The target was an HPF/RaiA family ribosome-associated protein from a Planctomycetota bacterium.

Target sequence: MQENTMDIRIITRHLERTQELVDLATRRAGFAFARFDALVRGLEIRLDDTNGPRGGQGIACLARVHLANGGSMLVEASASSPEEGIARSISRLSGRVRRLATRRHEH

Starting minibinder sequence: MKAFVYDENDEVLFEKDFEEKSEDDLRRIIIEAAKKLGLSSESAEKLADRFVERYAEEPNAKSVEFVFPDEAGAEYYFEIEAD

A model of the two together, with the target as the first chain:
């Protein structure tokens, strides 16, 4: 039985997909989307180290949430680390989901 | 459709309804929002191109958002929301 959980996927390119990153994403998504479990079915975060050892905002982050009614919401950002990319993307997406939930109450 | 720009605190800096009859409508609203934030014409066009490309790949997206840092490090969040 799948209660209060969502499918979470981390996909990496040019950087190691560590269990620490997966655990971080799982924990943050679980907290951020807990009250929206009827609206959200899954989260996919794609991370790509586009600058390598050059530093700066070289991690490209594309995050997609899959909605229960079909469709998606996307955030694309640069980050200085994979952890920052994950945290920022989840924060932005949860705010967009919250707005969707609020808009439904207007009708 | 609606276009939004937010600051780092999720405060709305720009909000405008528009009708997307063509790709040009999407470009126009993004360029308008970017100009209100003081972005150069070159930056505004690049941002509009990114939105057009993303919507071509994800035409059923309910929301698409890009983070756009200025050179001083302040970050703005440009969003298109579908109706």

All structures and binding outcomes here were predicted by computer, and none was measured.

## Round 1: Position 4

The first change was F to I at position 4, in the binder's first strand, where the ring had grazed target R99. The variant was predicted to bind about as avidly as the starting design, which remained the baseline. I4 made no lasting target contact, suggesting that the ring had contributed little.

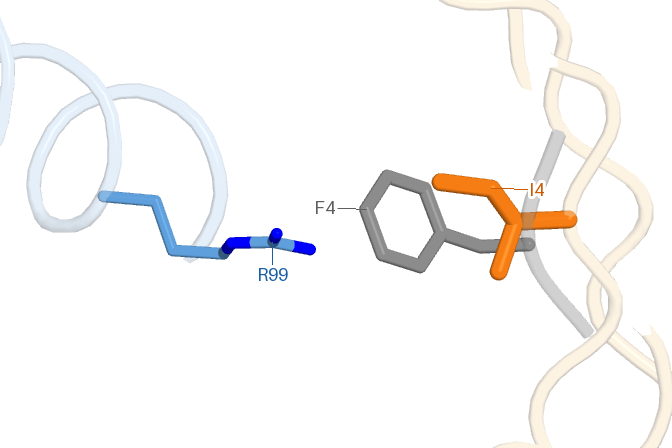
F to I at position 4 beside target R99, with the old side chain gray, the new one orange and target residues blue. In every panel, a dashed line is a polar contact in that particular model; some don't hold up in repeat predictions, and the text doesn't count them.

## Round 2: Positions 4, 50 and 65

Next came F to W at position 4, R to E at 50 and E to P at 65. Binder F4 had brushed target R99, and helical R50 had formed a salt bridge with target E76. Binder E65, in strand 3, had made backbone hydrogen bonds to target L74 and E76 and salt bridges to R92 and R96.

Together, these were predicted to leave a far poorer binder, with no reliable docking arrangement. Proline lacks the backbone NH used in strand pairing, and E50 could repel target E76, so either might have been responsible.

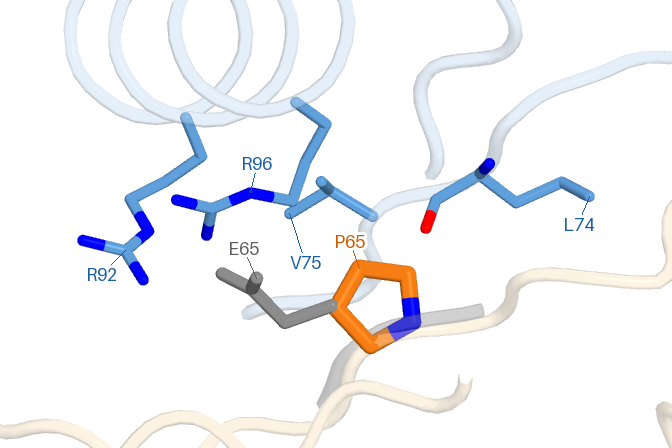
E to P at position 65, overlaid on the earlier pose, with target L74, V75, R92 and R96.

## Round 3: Positions 54, 79 and 81

This round changed R to K at position 54, E to D at 79 and E to M at 81. The helix 2 arginine had rested against target L62 and L74 and paired with E76; both glutamates, in strand 4, had paired with target R99.

The prediction made weaker binding plausible, and the baseline stayed. Binder K54 retained only target L62, D79 switched to target R96, and M81 made glancing contacts. Losing the bridges to target E76 and R99 probably hurt.

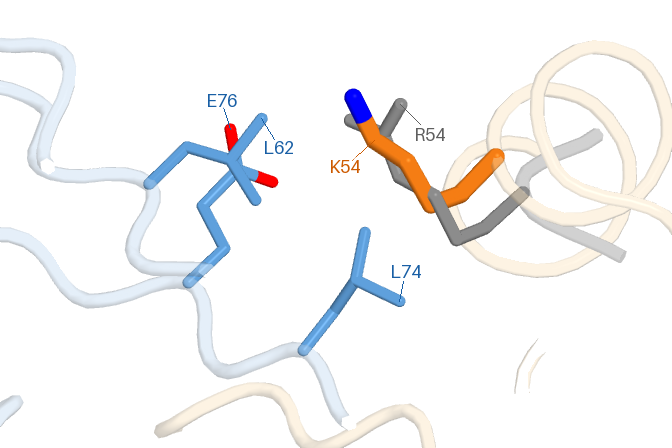
R to K at position 54, with target L62, L74 and E76.

## Round 4: Positions 8, 62 and 75

The changes were E to D at position 8, K to L at 62 and E to I at 75. Binder E8 had no persistent contact. Loop residue K62 had lain against target L67 and M73, its backbone bonded to S72, while binder E75 had paired with target R88.

The model flagged a possible affinity gain, and all three entered the baseline. Binder L62 kept the lysine's contacts, I75 only skimmed target R88, and D8 stayed clear. Leucine may have suited that greasy patch better than a charged residue, although it was never tested alone.

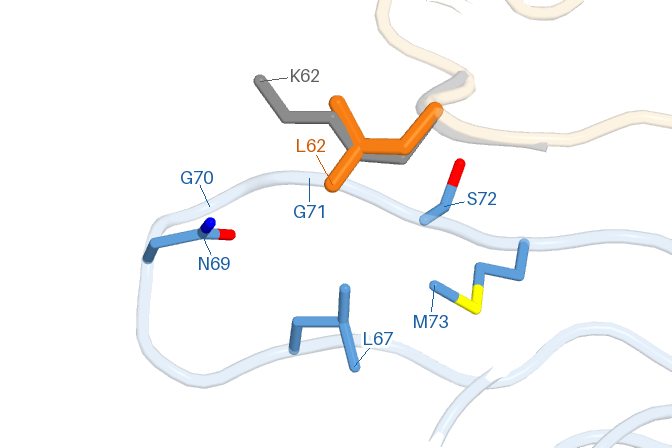
K to L at position 62, with target L67, N69, S72 and M73 among its neighbors.

## Round 5: Positions 54, 58 and 81

Here R became H at position 54, E became N at 58 and E became D at 81. Binder R54 had paired with target E76, loop residue E58 had paired with target R64, and binder E81 had only brushed target R99 and R103.

The variant was predicted to bind far less avidly and was dropped. Binder H54 and N58 offered hydrogen bonds in place of salt bridges, while D81 paired with target R96 and R103. Giving up two charge pairs plausibly outweighed those additions.

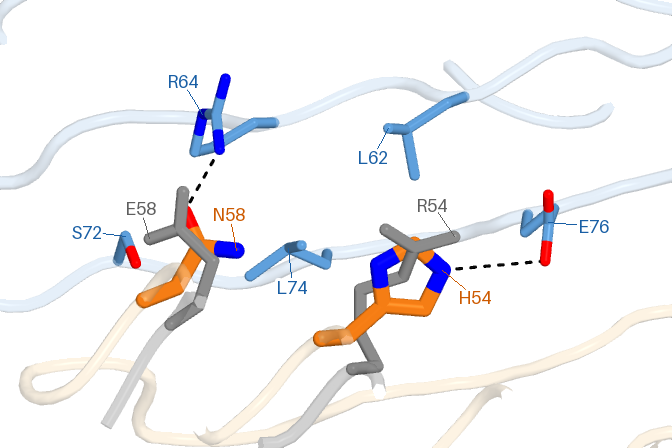
E to N at position 58 and R to H at 54, with target L62, R64, L74 and E76.

## Round 6: Position 81

The change of E to D at position 81, where the glutamate had skimmed target R99 and R103, was now made alone. It was predicted to give a better binder and was carried forward.

Binder D81 formed salt bridges with both arginines, so the shorter side chain apparently placed its charge better. This also pointed to positions 54 and 58 as the likely trouble in round 5.

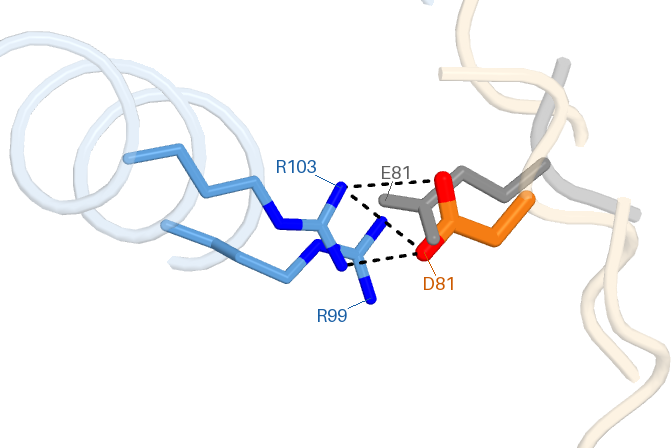
E to D at position 81, with target R99 and R103.

## Round 7: Positions 54, 62 and 65

This variant carried R to M at position 54, L to A at 62 and E to P at 65. Binder R54 had paired with target E76, binder L62 had touched target L67, M73 and L100, and E65 had bonded to the target's strand and arginines.

With these in place, the modelled binder plausibly bound far worse, and it could not be placed with confidence. Proline again may have broken strand pairing, but a charge and some hydrophobic bulk disappeared too.

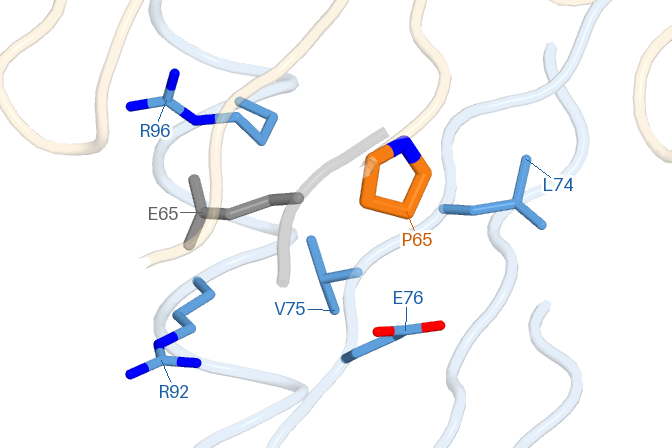
E to P at position 65, with target L74, V75, E76, R92 and R96.

## Round 8: Position 71

The sole change was E to Q at position 71, a binder loop residue with no regular target partner. The model flagged a possible large affinity loss and found no dependable pose, so the baseline stood. The contacts did not explain this result.

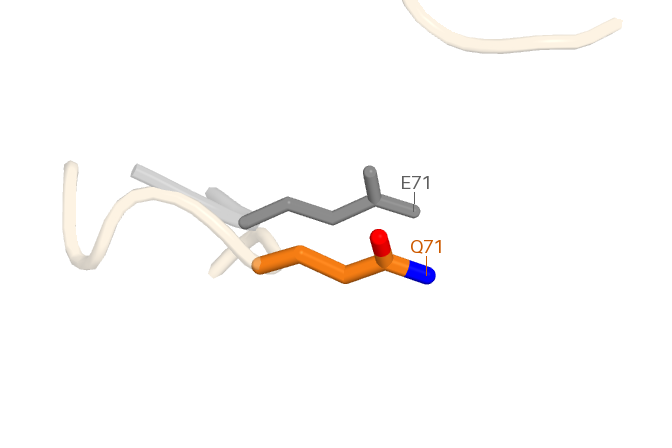
E to Q at position 71, with no target residue near enough to draw.

## Round 9: Positions 75, 81 and 83

The changes were I to F at position 75, D to H at 81 and D to N at 83. Binder I75 had grazed target R88, D81 had paired with target R99 and R103, and terminal D83 with R103.

The variant was predicted to bind less avidly and was set aside. Binder F75 leaned on target R88, but H81 kept just a hydrogen bond to R103, and N83 let go. Removing two acids beside these arginines was the likely cost.

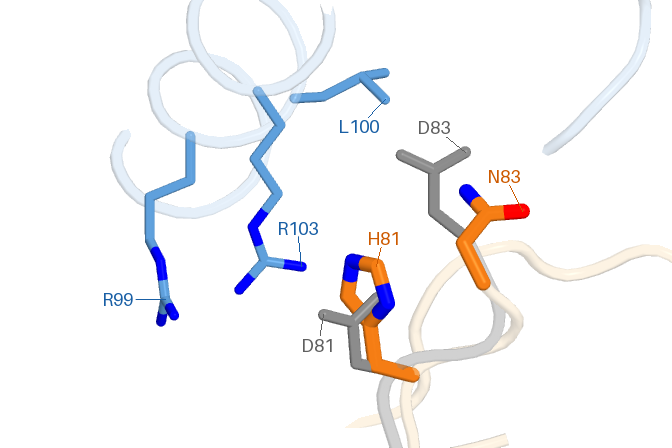
D to H at position 81 and D to N at 83, with target R99, L100 and R103.

## Round 10: Positions 30, 66 and 67

Next were I to V at position 30, F to I at 66 and V to Q at 67. Binder I30, in helix 1, had no stable target contact. In strand 3, F66 had lain against target E76, while V67 had bonded to the E76 backbone and touched A77 and R88.

The set was predicted to make a better binder and became the baseline. Binder V30 and I66 behaved like their predecessors, whereas Q67 added hydrogen bonds to target R88 and the S78 backbone. That longer, polar side chain was the likeliest contributor, though not isolated.

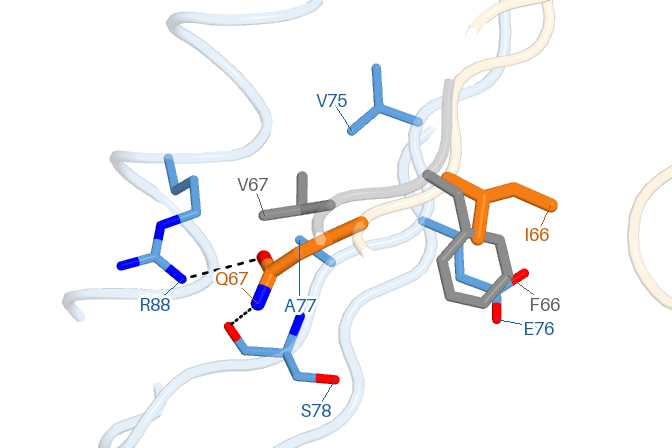
V to Q at position 67 and F to I at 66, with target E76, A77, S78 and R88.

## Round 11: Positions 10, 50 and 79

This round changed D to N at position 10, R to Q at 50 and E to F at 79. Binder loop residue D10 had formed salt bridges with target R92 and R96, R50 with target E76, and E79 with target R99.

Much weaker binding looked plausible in the model, and the baseline held. Binder N10 and Q50 managed hydrogen bonds to target R92 and E76, respectively, and F79 settled against target R96. These neutral contacts apparently could not replace the charge pairs.

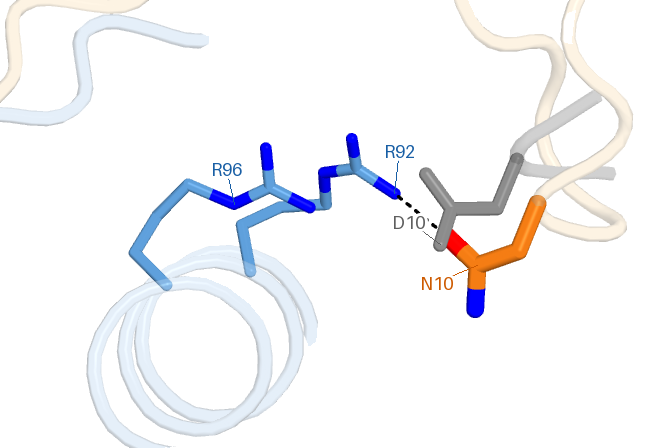
D to N at position 10, with target R92 and R96.

## Round 12: Positions 4, 61 and 65

Here F became T at position 4, A became S at 61 and E became S at 65. Binder F4 had grazed target R99, A61 had grazed target S72 and L74, and E65 had paired with target R92 and R96.

The prediction flagged a possible affinity loss, so none was kept. Binder T4 stayed clear, and S61 hydrogen-bonded to target R64. Binder S65 preserved the strand pairing but lost both salt bridges, suggesting that this side chain mattered too.

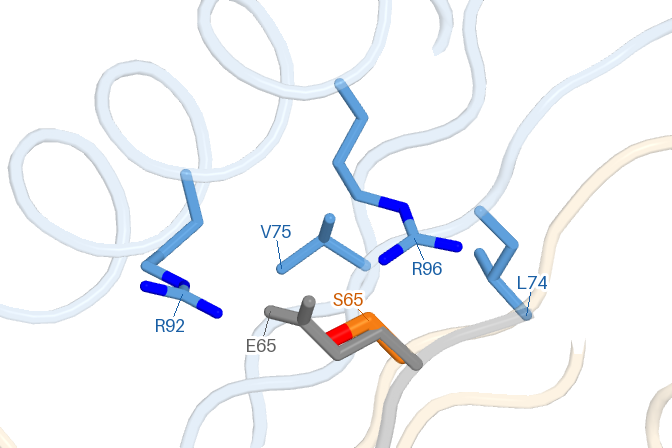
E to S at position 65, with target L74, V75, R92 and R96.

## Round 13: Positions 63, 67 and 83

The changes were S to R at position 63, Q to M at 67 and D to A at 83. Binder S63, in strand 3, had touched target M73 and bonded to the L74 backbone. Binder Q67 had hydrogen-bonded to target S78 and R88, and D83 had paired with target R103.

The variant was expected to bind less avidly than the baseline. Binder R63 brought positive charge close to target R96, M67 lost the side-chain hydrogen bonds, and A83 lost its salt bridge. Each could have contributed.

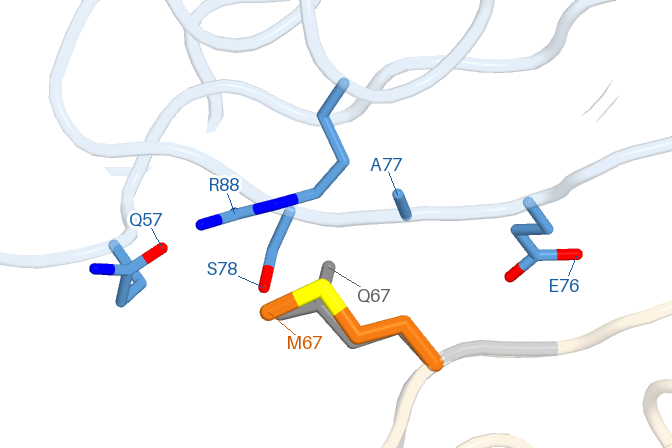
Q to M at position 67, with target E76, A77, S78 and R88.

## Round 14: Position 63

A single change, S to Y at position 63, replaced the small residue beside target M73 and L74. It was predicted to leave a poorer binder and was discarded.

Binder Y63 kept those contacts and reached target R96. However, binder D10 lost its bridges to target R92 and R96, and binder Y6 its hydrogen bond to target R99. The ring may have crowded the arginines away from those partners.

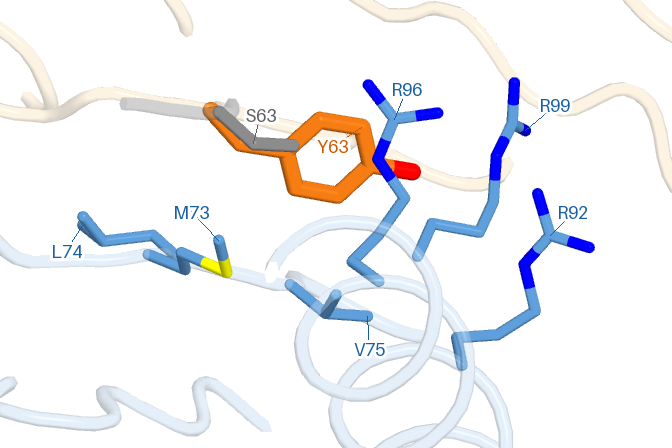
S to Y at position 63, with target M73, L74, R92, R96 and R99.

## Round 15: Positions 54, 62 and 63

This variant combined R to F at position 54, L to Y at 62 and S to V at 63. Binder R54 had paired with target E76, while binder L62 and S63 had touched target L67 and M73 and bonded along that strand.

The computed result made far weaker binding plausible, with no trustworthy bound structure. Lost charge or added bulk could have been responsible, but the changes could not be separated.

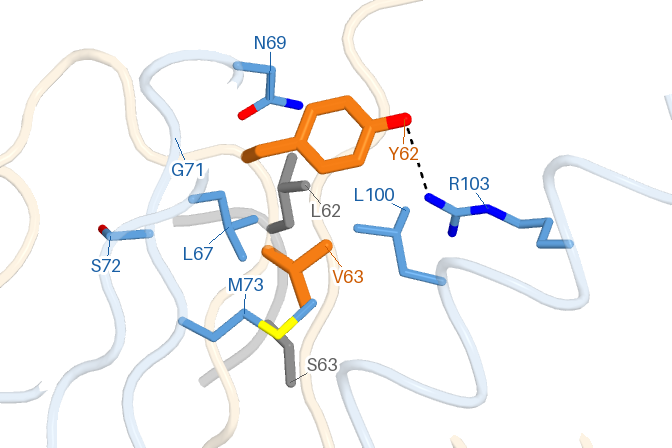
L to Y at position 62 and S to V at 63, with target L67, S72, M73, L100 and R103.

## Round 16: Positions 35, 61 and 63

Next came K to L at position 35, A to L at 61 and S to V at 63. Binder K35, in helix 1, had no sustained target contact, A61 had brushed target S72 and L74, and S63 had sat against target M73.

The model flagged a possible large affinity loss, leaving the baseline in place. Binder L35 stayed clear, L61 met target S72 and M73, and V63 reached target R96. Meanwhile, binder Y6 and D10 lost polar bonds to target R99 and R92. As in round 14, extra bulk may have disturbed that network.

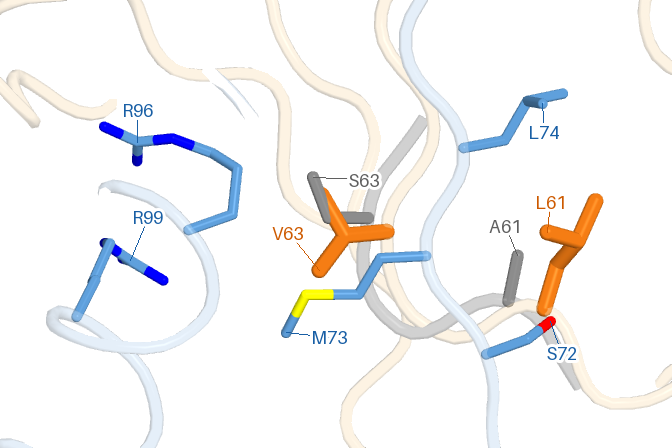
S to V at position 63 and A to L at 61, with target S72, M73, L74, R96 and R99.

## Round 17: Positions 50, 67 and 79

Here R became L at position 50, Q became Y at 67 and E became L at 79. Binder R50 and E79 had paired with target E76 and R99, and Q67 had hydrogen-bonded to target S78 and R88.

The variant was predicted to bind less avidly and was not retained. Binder L50 only skimmed target E76, Y67 lacked the glutamine's side-chain bonds, and L79 rested on target R96. Nonpolar contact seemed a poor trade on this charged surface.

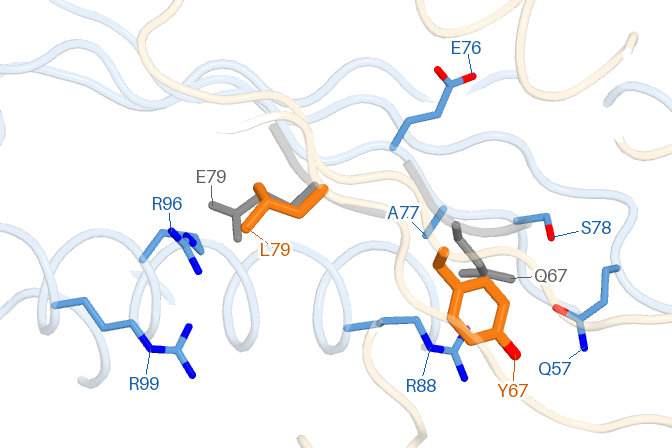
Q to Y at position 67 and E to L at 79, with target E76, S78, R88, R96 and R99.

## Round 18: Positions 65, 67 and 79

The changes were E to Q at position 65, Q to M at 67 and E to D at 79. Binder E65 had paired with target R92 and R96, Q67 had bonded to target S78 and R88, and E79 had paired with target R99.

These were predicted to leave a poorer binder, and the baseline remained. Binder Q65 hydrogen-bonded to target R92 without either salt bridge, M67 lost the side-chain bonds, and D79 again switched to target R96. Even conservative swaps apparently sacrificed useful charge or reach.

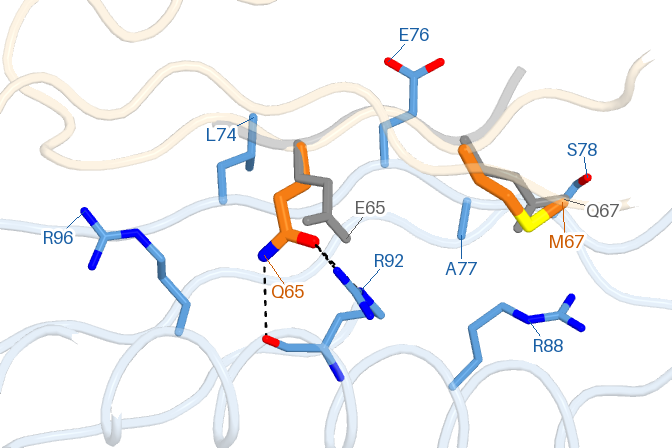
E to Q at position 65 and Q to M at 67, with target L74, E76, S78, R88, R92 and R96.

## What the predictions favored

The best design came from round 10, included the changes from rounds 4 and 6, and was predicted to bind far better than the start, with a confidently modelled interface.

Final sequence: MKAFVYDDNDEVLFEKDFEEKSEDDLRRIVIEAAKKLGLSSESAEKLADRFVERYAEEPNALSVEIQFPDEAGAIYYFEIDAD

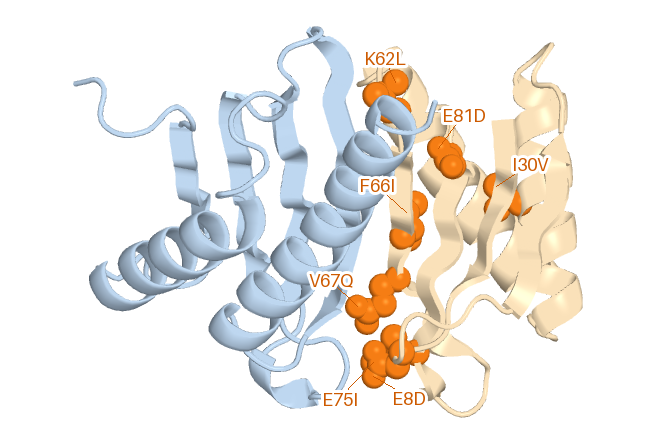
The final complex, with the target pale blue, the binder pale orange and side chains differing from the start as orange spheres.

The predictions favored a binder whose backbone, at positions 62, 63, 65 and 67, paired with target S72, L74 and E76. Along that stretch, they favored leucine at 62 against target L67, a small serine at 63, and glutamine at 67 bonding to target S78 and R88.

Around it, they favored complementary charges. Binder D10 and E65 met target R92 and R96, while E79, D81 and D83 covered target R99 and R103, with binder Y6 and Y77 lying against the same arginine-rich helix. Binder R50 and R54 met target E76, and binder E58 met target R64. Length appeared to matter too, with aspartate preferred at 81 and glutamate probably preferred at 79.

Although most evidence came from combined changes, the predictions argued against proline in the pairing strand, bulk or positive charge at 63, and neutralizing those salt bridges. They also favored keeping binder E71, for reasons its contacts did not reveal.